# Reading the interface of a minibinder against an ESAT-6-like protein

The binder covers a long, mostly helical surface of an ESAT-6-like protein, where hydrophobic side chains lie among charged and polar ones. It is a 63-residue minibinder that meets this surface with its first and third helices.

Target sequence: MAGQFRVTEDELTKLSGDISTVNGQLQGEIRRLNGVIDQIAGGWQGQAAQSYRQLQERWNADAKRMSDILNDIKEAVDSTRSNYSASEEQQNSEISKIMSDFG

Starting binder: SSLEIFEEFIDLIRMFIDSDSKEEKKEIIKRFRKVVKKAEKENSFLAKAGKIVLLAMIVLHNN

The two are predicted to dock like this:
């Protein structure tokens, strides 16, 4: 068990950070979408405007749910890092394949 | 559509978190992987986010 297994802990730390980054990027995307919907719906009346406002409410609610879920998963990953075990060689093969796809 | 993929992600992640069964979690991971493949065809941001979450699910399932 050489220092090579520190790399796996570093990869879990990176995964936790990536979850945080994606959460922030999601919030930015939702802000952009809200701006576009406000600009489109701001000149309309009646049923069309109401339909766009309902879509906006759905996206905002979904974004909140996703943010909460991402935080929960991040916390679980952080707990798993602190409980890391010697069986990591099997996990390393699977994790390395996924991370190499990210480039 | 990208909205449908986003909502499929939410549903499957919630199911994964709420599940107490390793067999159920394994099936949720399989379904999630298929949704990630759909995202690769439609939205590069959703594909990236999905791959990060898929990795987290696999790590949590194996521990």
């Amino acid at each position: 068990m050489a220092g090579q297994f520190r790399v796996t802990e570093d990869e879990l730390t990176k995964l936790s950070g990536d979850i945080s980054t994606v959460n922030g990027q999601l919030q930015g995307e939702i802000r952009r979408l809200n701006g576009v919907i406000d600009q489109i719906a701001g000149g309309w009346q009646g049923q069309a405007a109401q339909s766009y406002r309902q879509l906006q409410e759905r996206w905002n609610a979904d974004a909140k749910r996703m943010s909460d879920i991402l935080n929960d998963i991040k916390e679980a990953v952080d707990s798993t890092r602190s409980n890391y075990s010697a069986s990591e060689e099997q996990q390393n093969s699977e994790i390395s394949k996924i991370m190499s796809d990210f480039g | 559509s990208s909205l449908e993929i986003f909502e499929e992600f939410i549903d499957l992640i919630r199911m994964f978190i709420d599940s107490d069964s390793k067999e159920e979690k394994k099936e949720i991971i399989k379904r999630f992987r298929k949704v990630v493949k759909k995202a690769e065809k439609e939205n590069s941001f959703l594909a990236k986010a999905g791959k990060i979450v898929l990795l987290a699910m696999i790590v949590l399932h194996n521990n």

All structures, and all verdicts on whether a substitution strengthens, weakens or preserves binding, are computed rather than measured. Each trial alters the parent, the best binder so far, and is compared with it.

## 1. I52N and I58K

What if two helix 3 isoleucines turn polar, Ile52 against target Asp18, Ile19 and Phe102, and Ile58 against target Ile98?

The variant ranks lower. The model cannot place it reliably, so lost hydrophobic packing is only a plausible cause.

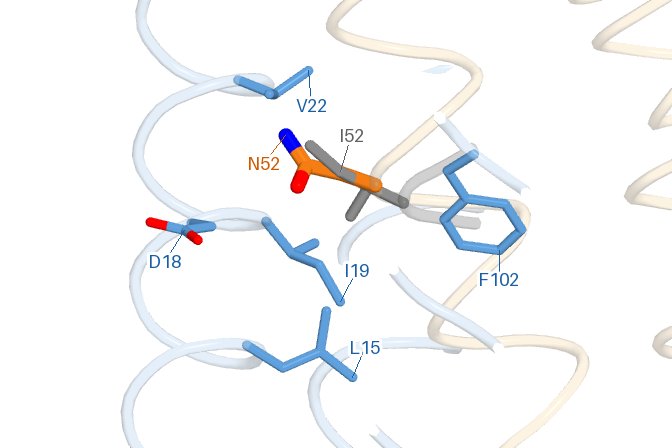
I52N near target Asp18, Ile19 and Phe102, with the old side chain gray, the new one orange and target residues blue. Throughout, dashed lines are the polar contacts of just the one model drawn; the discussion ignores those that don't recur across predictions.

## 2. I13A and L55P

What comes of shrinking helix 1's Ile13, on target Met66, Ile69 and Ile73, while proline replaces helix 3's Leu55, on target Leu15, Ile95, Ile98 and Met99?

The pair comes out ahead in the prediction and becomes the parent. Ala13 keeps only target Ile69, and Pro55 grazes target Leu15. However, binder Phe9 gains target Met66, while binder Ile10 and Asp11 gain target Arg65, suggesting that helix 1 settles differently.

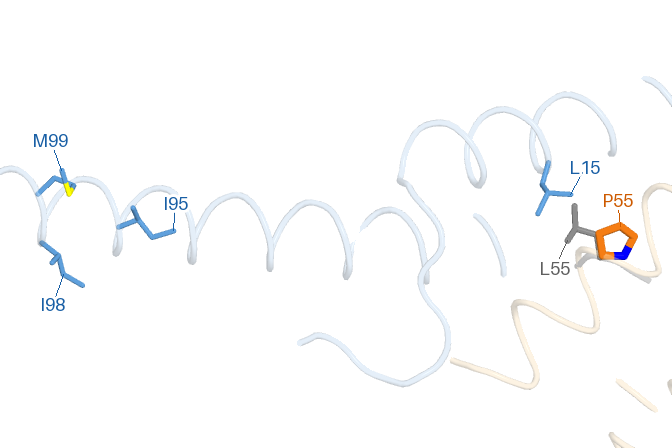
L55P near target Leu15, Ile95, Ile98 and Met99.

## 3. E7K and D11E

In helix 1, Glu7 forms a salt bridge with target Arg58, and Asp11 with target Arg65. What happens when the first reverses charge and the second lengthens?

Binding is less likely, by the model. Neither new residue holds a steady contact, and binder Arg14 loses its bridge to target Asp72. Any of these losses could contribute.

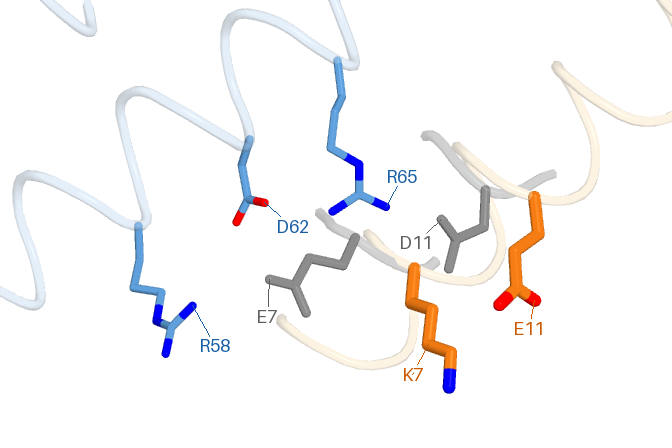
E7K and D11E near target Arg58, Asp62 and Arg65.

## 4. A13Y

How does tyrosine fare in place of binder Ala13, which touches target Ile69?

It ranks far lower, with no dependable bound arrangement. A rigid aromatic ring is probably too bulky for this spot.

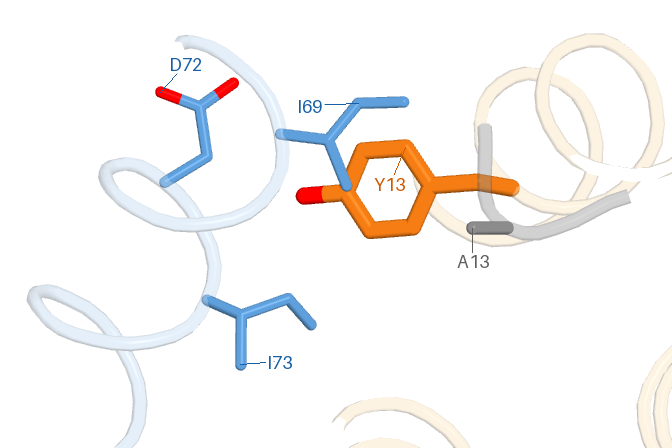
A13Y near target Ile69, Asp72 and Ile73.

## 5. E7D and I17N

What if binder Glu7, paired with target Arg58, shortens, while helix 1's Ile17, on target Ile69 and Ile73, turns polar?

The ranking hardly moves, and the parent stays. Asp7 bridges to target Arg65 instead, and Asn17 retains target Ile69, which may be enough to preserve the fit.

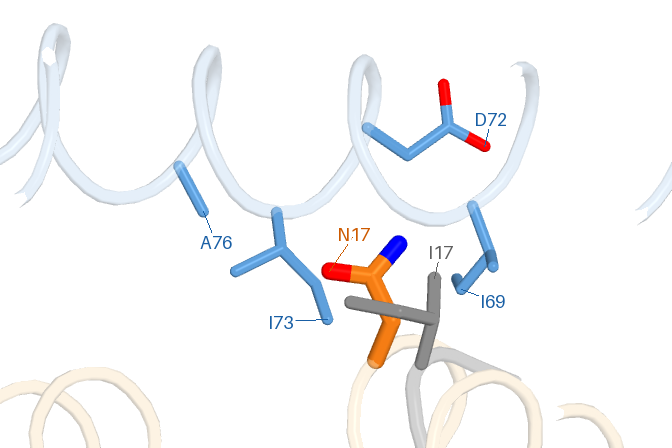
I17N near target Ile69 and Ile73.

## 6. R14Y

Helix 1's Arg14 rests on target Ile69 and pairs with target Asp72. What does tyrosine do here?

It is expected to hurt. Tyr14 lies against target Arg65 and Ile69 and hydrogen bonds to the former's backbone, but this apparently cannot replace the salt bridge.

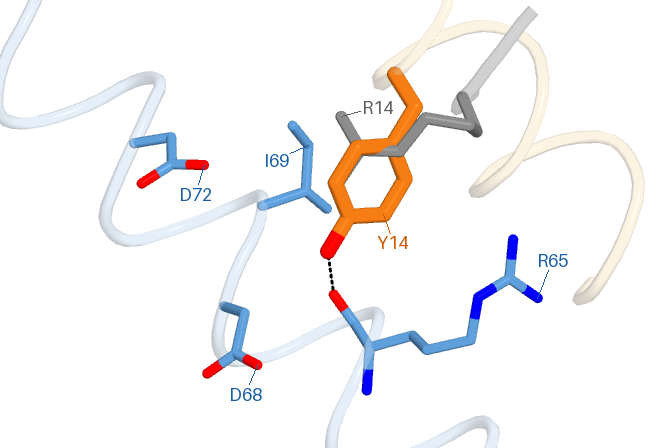
R14Y near target Arg65, Ile69 and Asp72.

## 7. L3Q and E7R

Early in helix 1, Leu3 covers target Arg58 and Trp59, and Glu7 sits by target Arg58 and Asp62. What follows from glutamine and arginine?

The prediction is about level, so neither is kept. Both only brush target Arg58 and Asp62, and binder Asp11 loses its salt bridge. These contacts seem dispensable, though a new one between binder Asn63 and target Tyr84 may compensate.

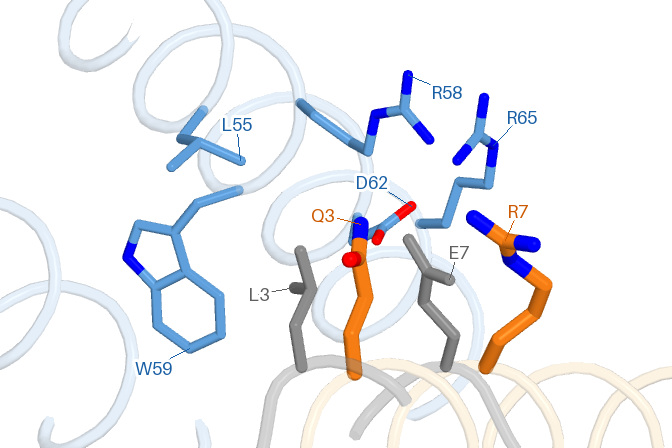
L3Q and E7R near target Arg58, Trp59 and Asp62.

## 8. F6Y and I10A

Helix 1's Phe6 and Ile10 both contact target Asp62 and Met66. What if one gains a hydroxyl and the other shrinks?

The variant falls far behind in the prediction. Tyr6 meets target Trp59 and Met66, while Ala10 reaches only target Arg65. Burying a hydroxyl or thinning the packing could each explain it.

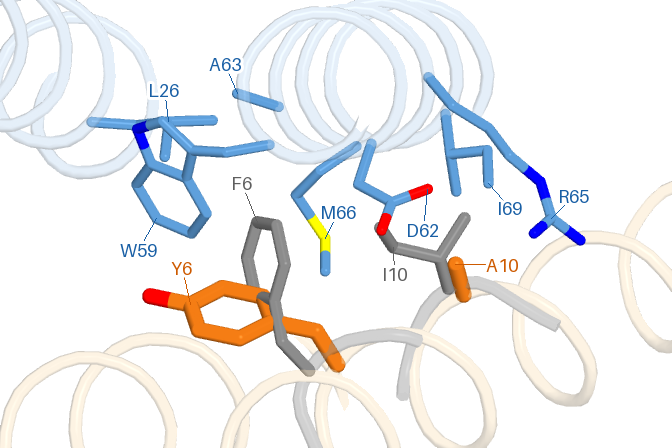
F6Y and I10A near target Trp59, Asp62, Arg65 and Met66.

## 9. R14W and N62I

What happens when tryptophan replaces binder Arg14, the partner of target Asp72, and isoleucine replaces helix 3's Asn62, which has no steady contact?

This design ranks lower. Trp14 keeps target Ile69, and Ile62 remains unengaged. As with tyrosine, the missing salt bridge is the likely cause.

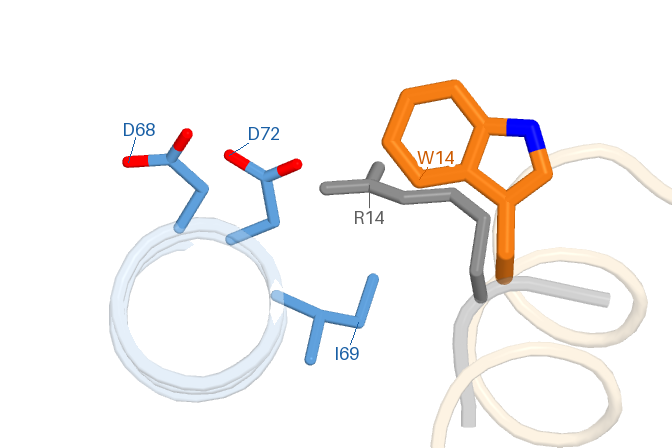
R14W near target Asp68, Ile69 and Asp72.

## 10. V53I

Helix 3's Val53 only just reaches target Leu70 and Ile73. What does one more carbon do?

By the model, it makes binding less likely. Ile53 now packs against both residues, so the contacts do not explain the result.

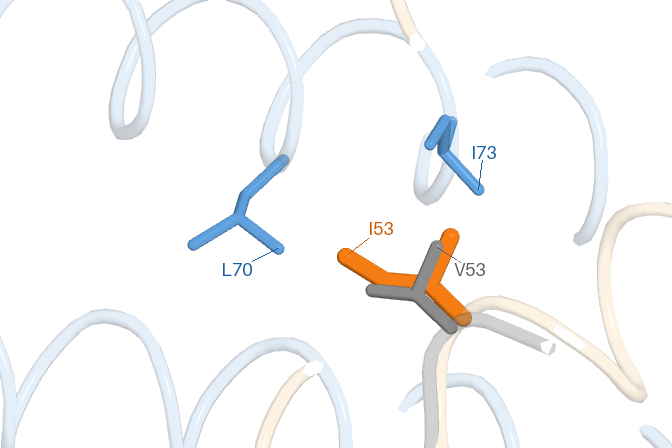
V53I near target Leu70 and Ile73.

## 11. I17M

How does methionine compare with binder Ile17, which lies on target Ile69 and Ile73?

It ranks far higher and is carried forward. Met17 keeps both contacts and adds target Asp72. Its longer, unbranched side chain probably follows the surface more closely.

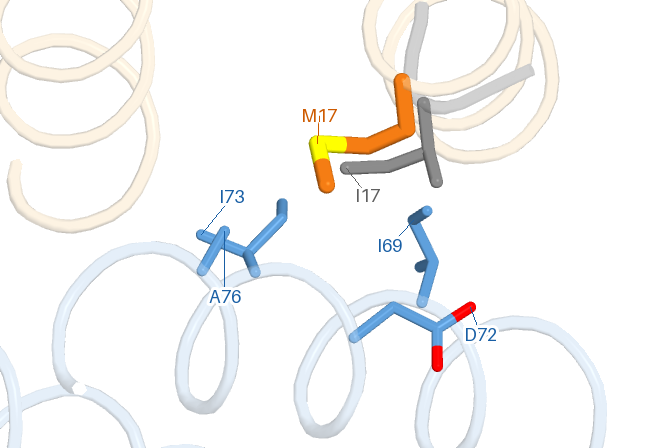
I17M near target Ile69, Asp72 and Ile73.

## 12. M17R and I52L

What if binder Met17, on target Ile69, Asp72 and Ile73, becomes arginine, while binder Ile52, on target Asp18 and Ile19, becomes leucine?

The pair is expected to hurt greatly, and the model finds no convincing complex. A charge beside the target's isoleucines may be costly, as may different branching at position 52.

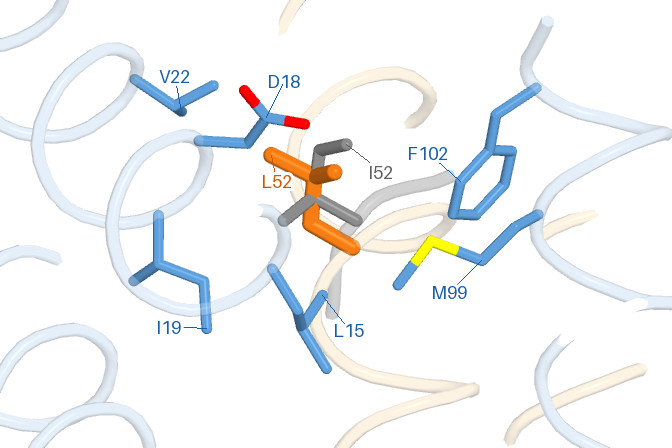
I52L near target Asp18, Ile19 and Val22.

## 13. K48S and A56Y

In helix 3, Lys48 hydrogen bonds to target Gln25 and Ala56 touches target Leu15. What if the first shrinks and the second grows?

Predicted binding becomes far less likely. Ser48 loses the hydrogen bond, and Tyr56 spans target Leu15 and Val77. Binder Met17 and Ile52 each lose a contact, so the ring may wedge the helices apart.

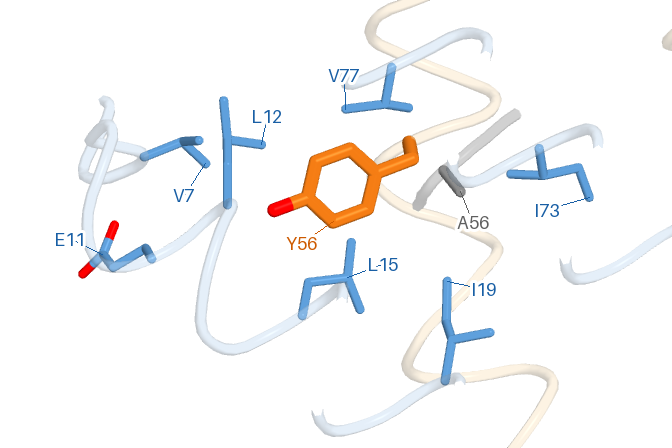
A56Y near target Leu15, Ile19 and Val77.

## 14. A13M and F45M

What does methionine do at both binder Ala13, beside target Ile69, and helix 3's Phe45, on target Val22, Gln25 and Leu26?

The variant roughly ties with the parent, which stays. Met13 reaches target Met66, Ile69, Leu70 and Ile73, while Met45 gives up target Val22. Gains and losses may cancel, and flexibility may let methionine fit where tyrosine did not.

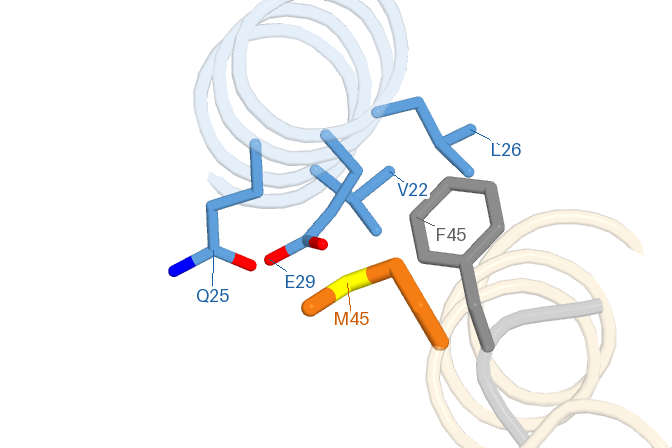
F45M near target Val22, Gln25 and Leu26.

## 15. I10N and E40V

Binder Ile10 covers target Asp62, Arg65 and Met66, while helix 2's Glu40 grazes target Phe102. How do asparagine and valine compare?

They rank about the same and are not kept. Val40 has no steady contact. Asn10 lies on target Arg65, Met66 and Ile69, and its hydrogen bond to the backbone of target Asp62 may offset its polarity.

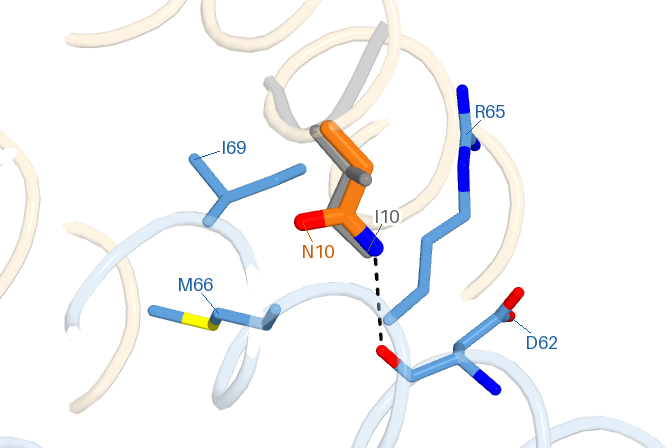
I10N near target Asp62, Arg65, Met66 and Ile69.

## 16. F6K and E7Q

What if binder Phe6, on target Trp59, Asp62 and Met66, gains a charge, while binder Glu7, paired with target Arg58, loses one?

The design comes out behind in the prediction. Lys6 forms a salt bridge with target Asp62, but Gln7 disengages and binder Leu3 loses its packing. The new ion pair seems a poor exchange for hydrophobic contact.

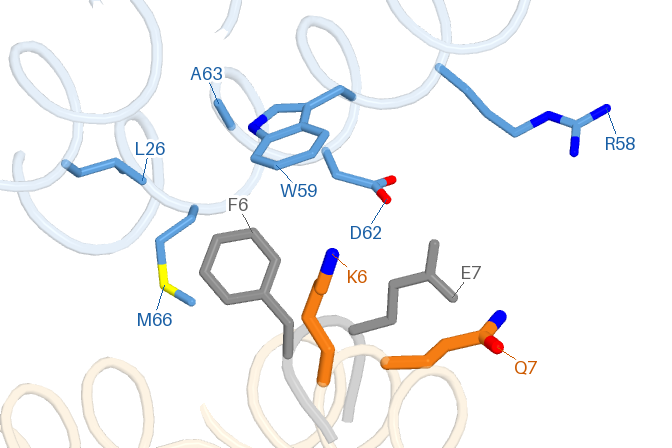
F6K and E7Q near target Arg58, Trp59, Asp62 and Met66.

## 17. M17W and V59M

What comes of enlarging binder Met17, on target Ile69, Asp72 and Ile73, and helix 3's Val59, on target Phe5 and Leu12?

The ranking drops sharply, and the binder's placement is uncertain. Crowding at either site is possible.

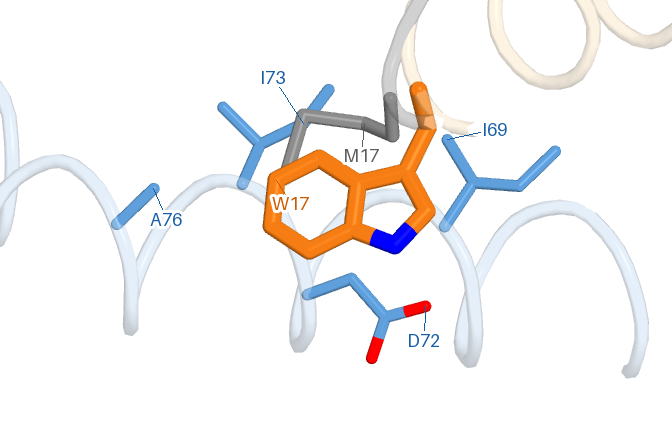
M17W near target Ile69, Asp72 and Ile73.

## 18. F45E

How does glutamate fare in place of binder Phe45, which covers target Val22, Gln25 and Leu26?

Little change is predicted, and the parent stays. Glu45 loses that packing and sits near the like charge of target Glu29, while binder Ala49 picks up target Val22. The ring appears nonessential.

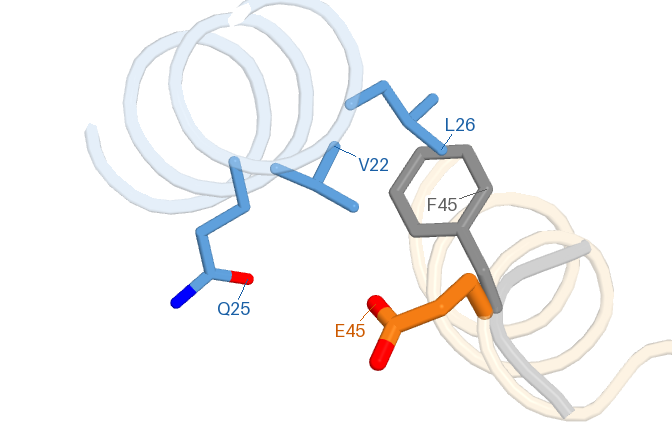
F45E near target Val22, Gln25 and Leu26.

## 19. F9Q and A49L

Helix 1's Phe9 rests on target Met66, and helix 3's Ala49 scarcely reaches target Val22 and Met66. What if the first turns polar and the second grows?

Together they are expected to help, and both are kept. Gln9 only skims target Met66, while Leu49 packs against target Val22, Met66 and Leu70. Leucine plausibly fills a hydrophobic gap, though neither substitution is tested alone.

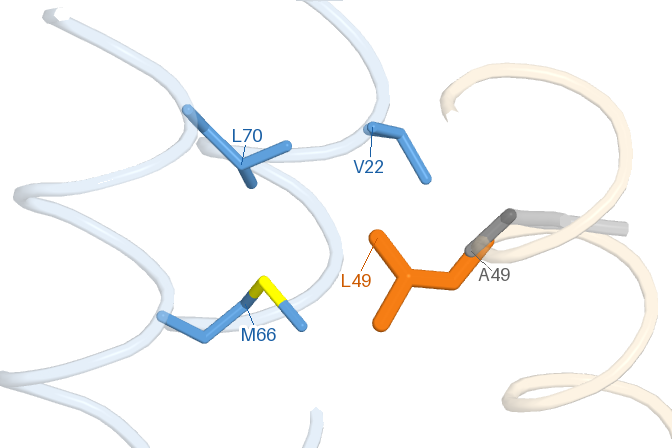
A49L near target Val22, Met66 and Leu70.

## What does this target want from a binder?

The best design, from trial 19, carries F9Q, I13A, I17M, A49L and L55P. It ranks far above the start, and its interface is predicted with confidence.

Final binder: SSLEIFEEQIDLARMFMDSDSKEEKKEIIKRFRKVVKKAEKENSFLAKLGKIVLPAMIVLHNN

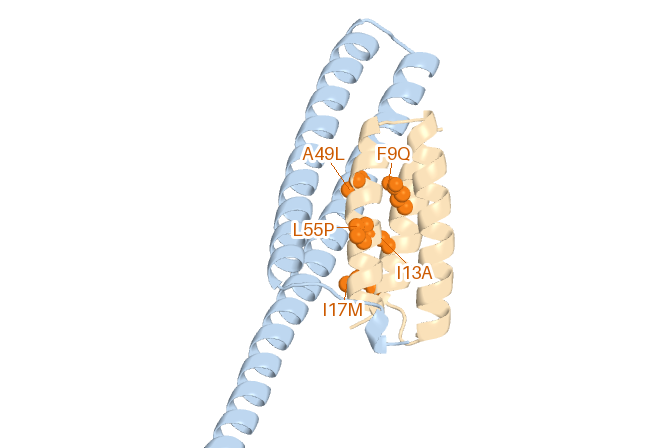
The final complex, with the target pale blue, the binder pale orange and side chains that differ from the start as orange spheres.

On helix 1, the predictions most clearly favor a flexible methionine at 17, beside target Asp72 and Ile73, and an arginine at 14 to pair with that aspartate. Paired substitutions also support phenylalanine at 6, over target Trp59 and Met66. On helix 3, they suggest leucine at 49 for target Val22, Met66 and Leu70, isoleucine at 52 for target Ile19, and a small residue at 56 against target Leu15.

Binder positions 3, 7 and 45 appear more forgiving, and position 10 accepts isoleucine or asparagine. The predictions disfavor tyrosine at 13, aromatic rings at 14 and isoleucine at 53. Less certainly, because they come in pairs, arginine or tryptophan at 17 and tyrosine at 6 or 56 are also disfavored.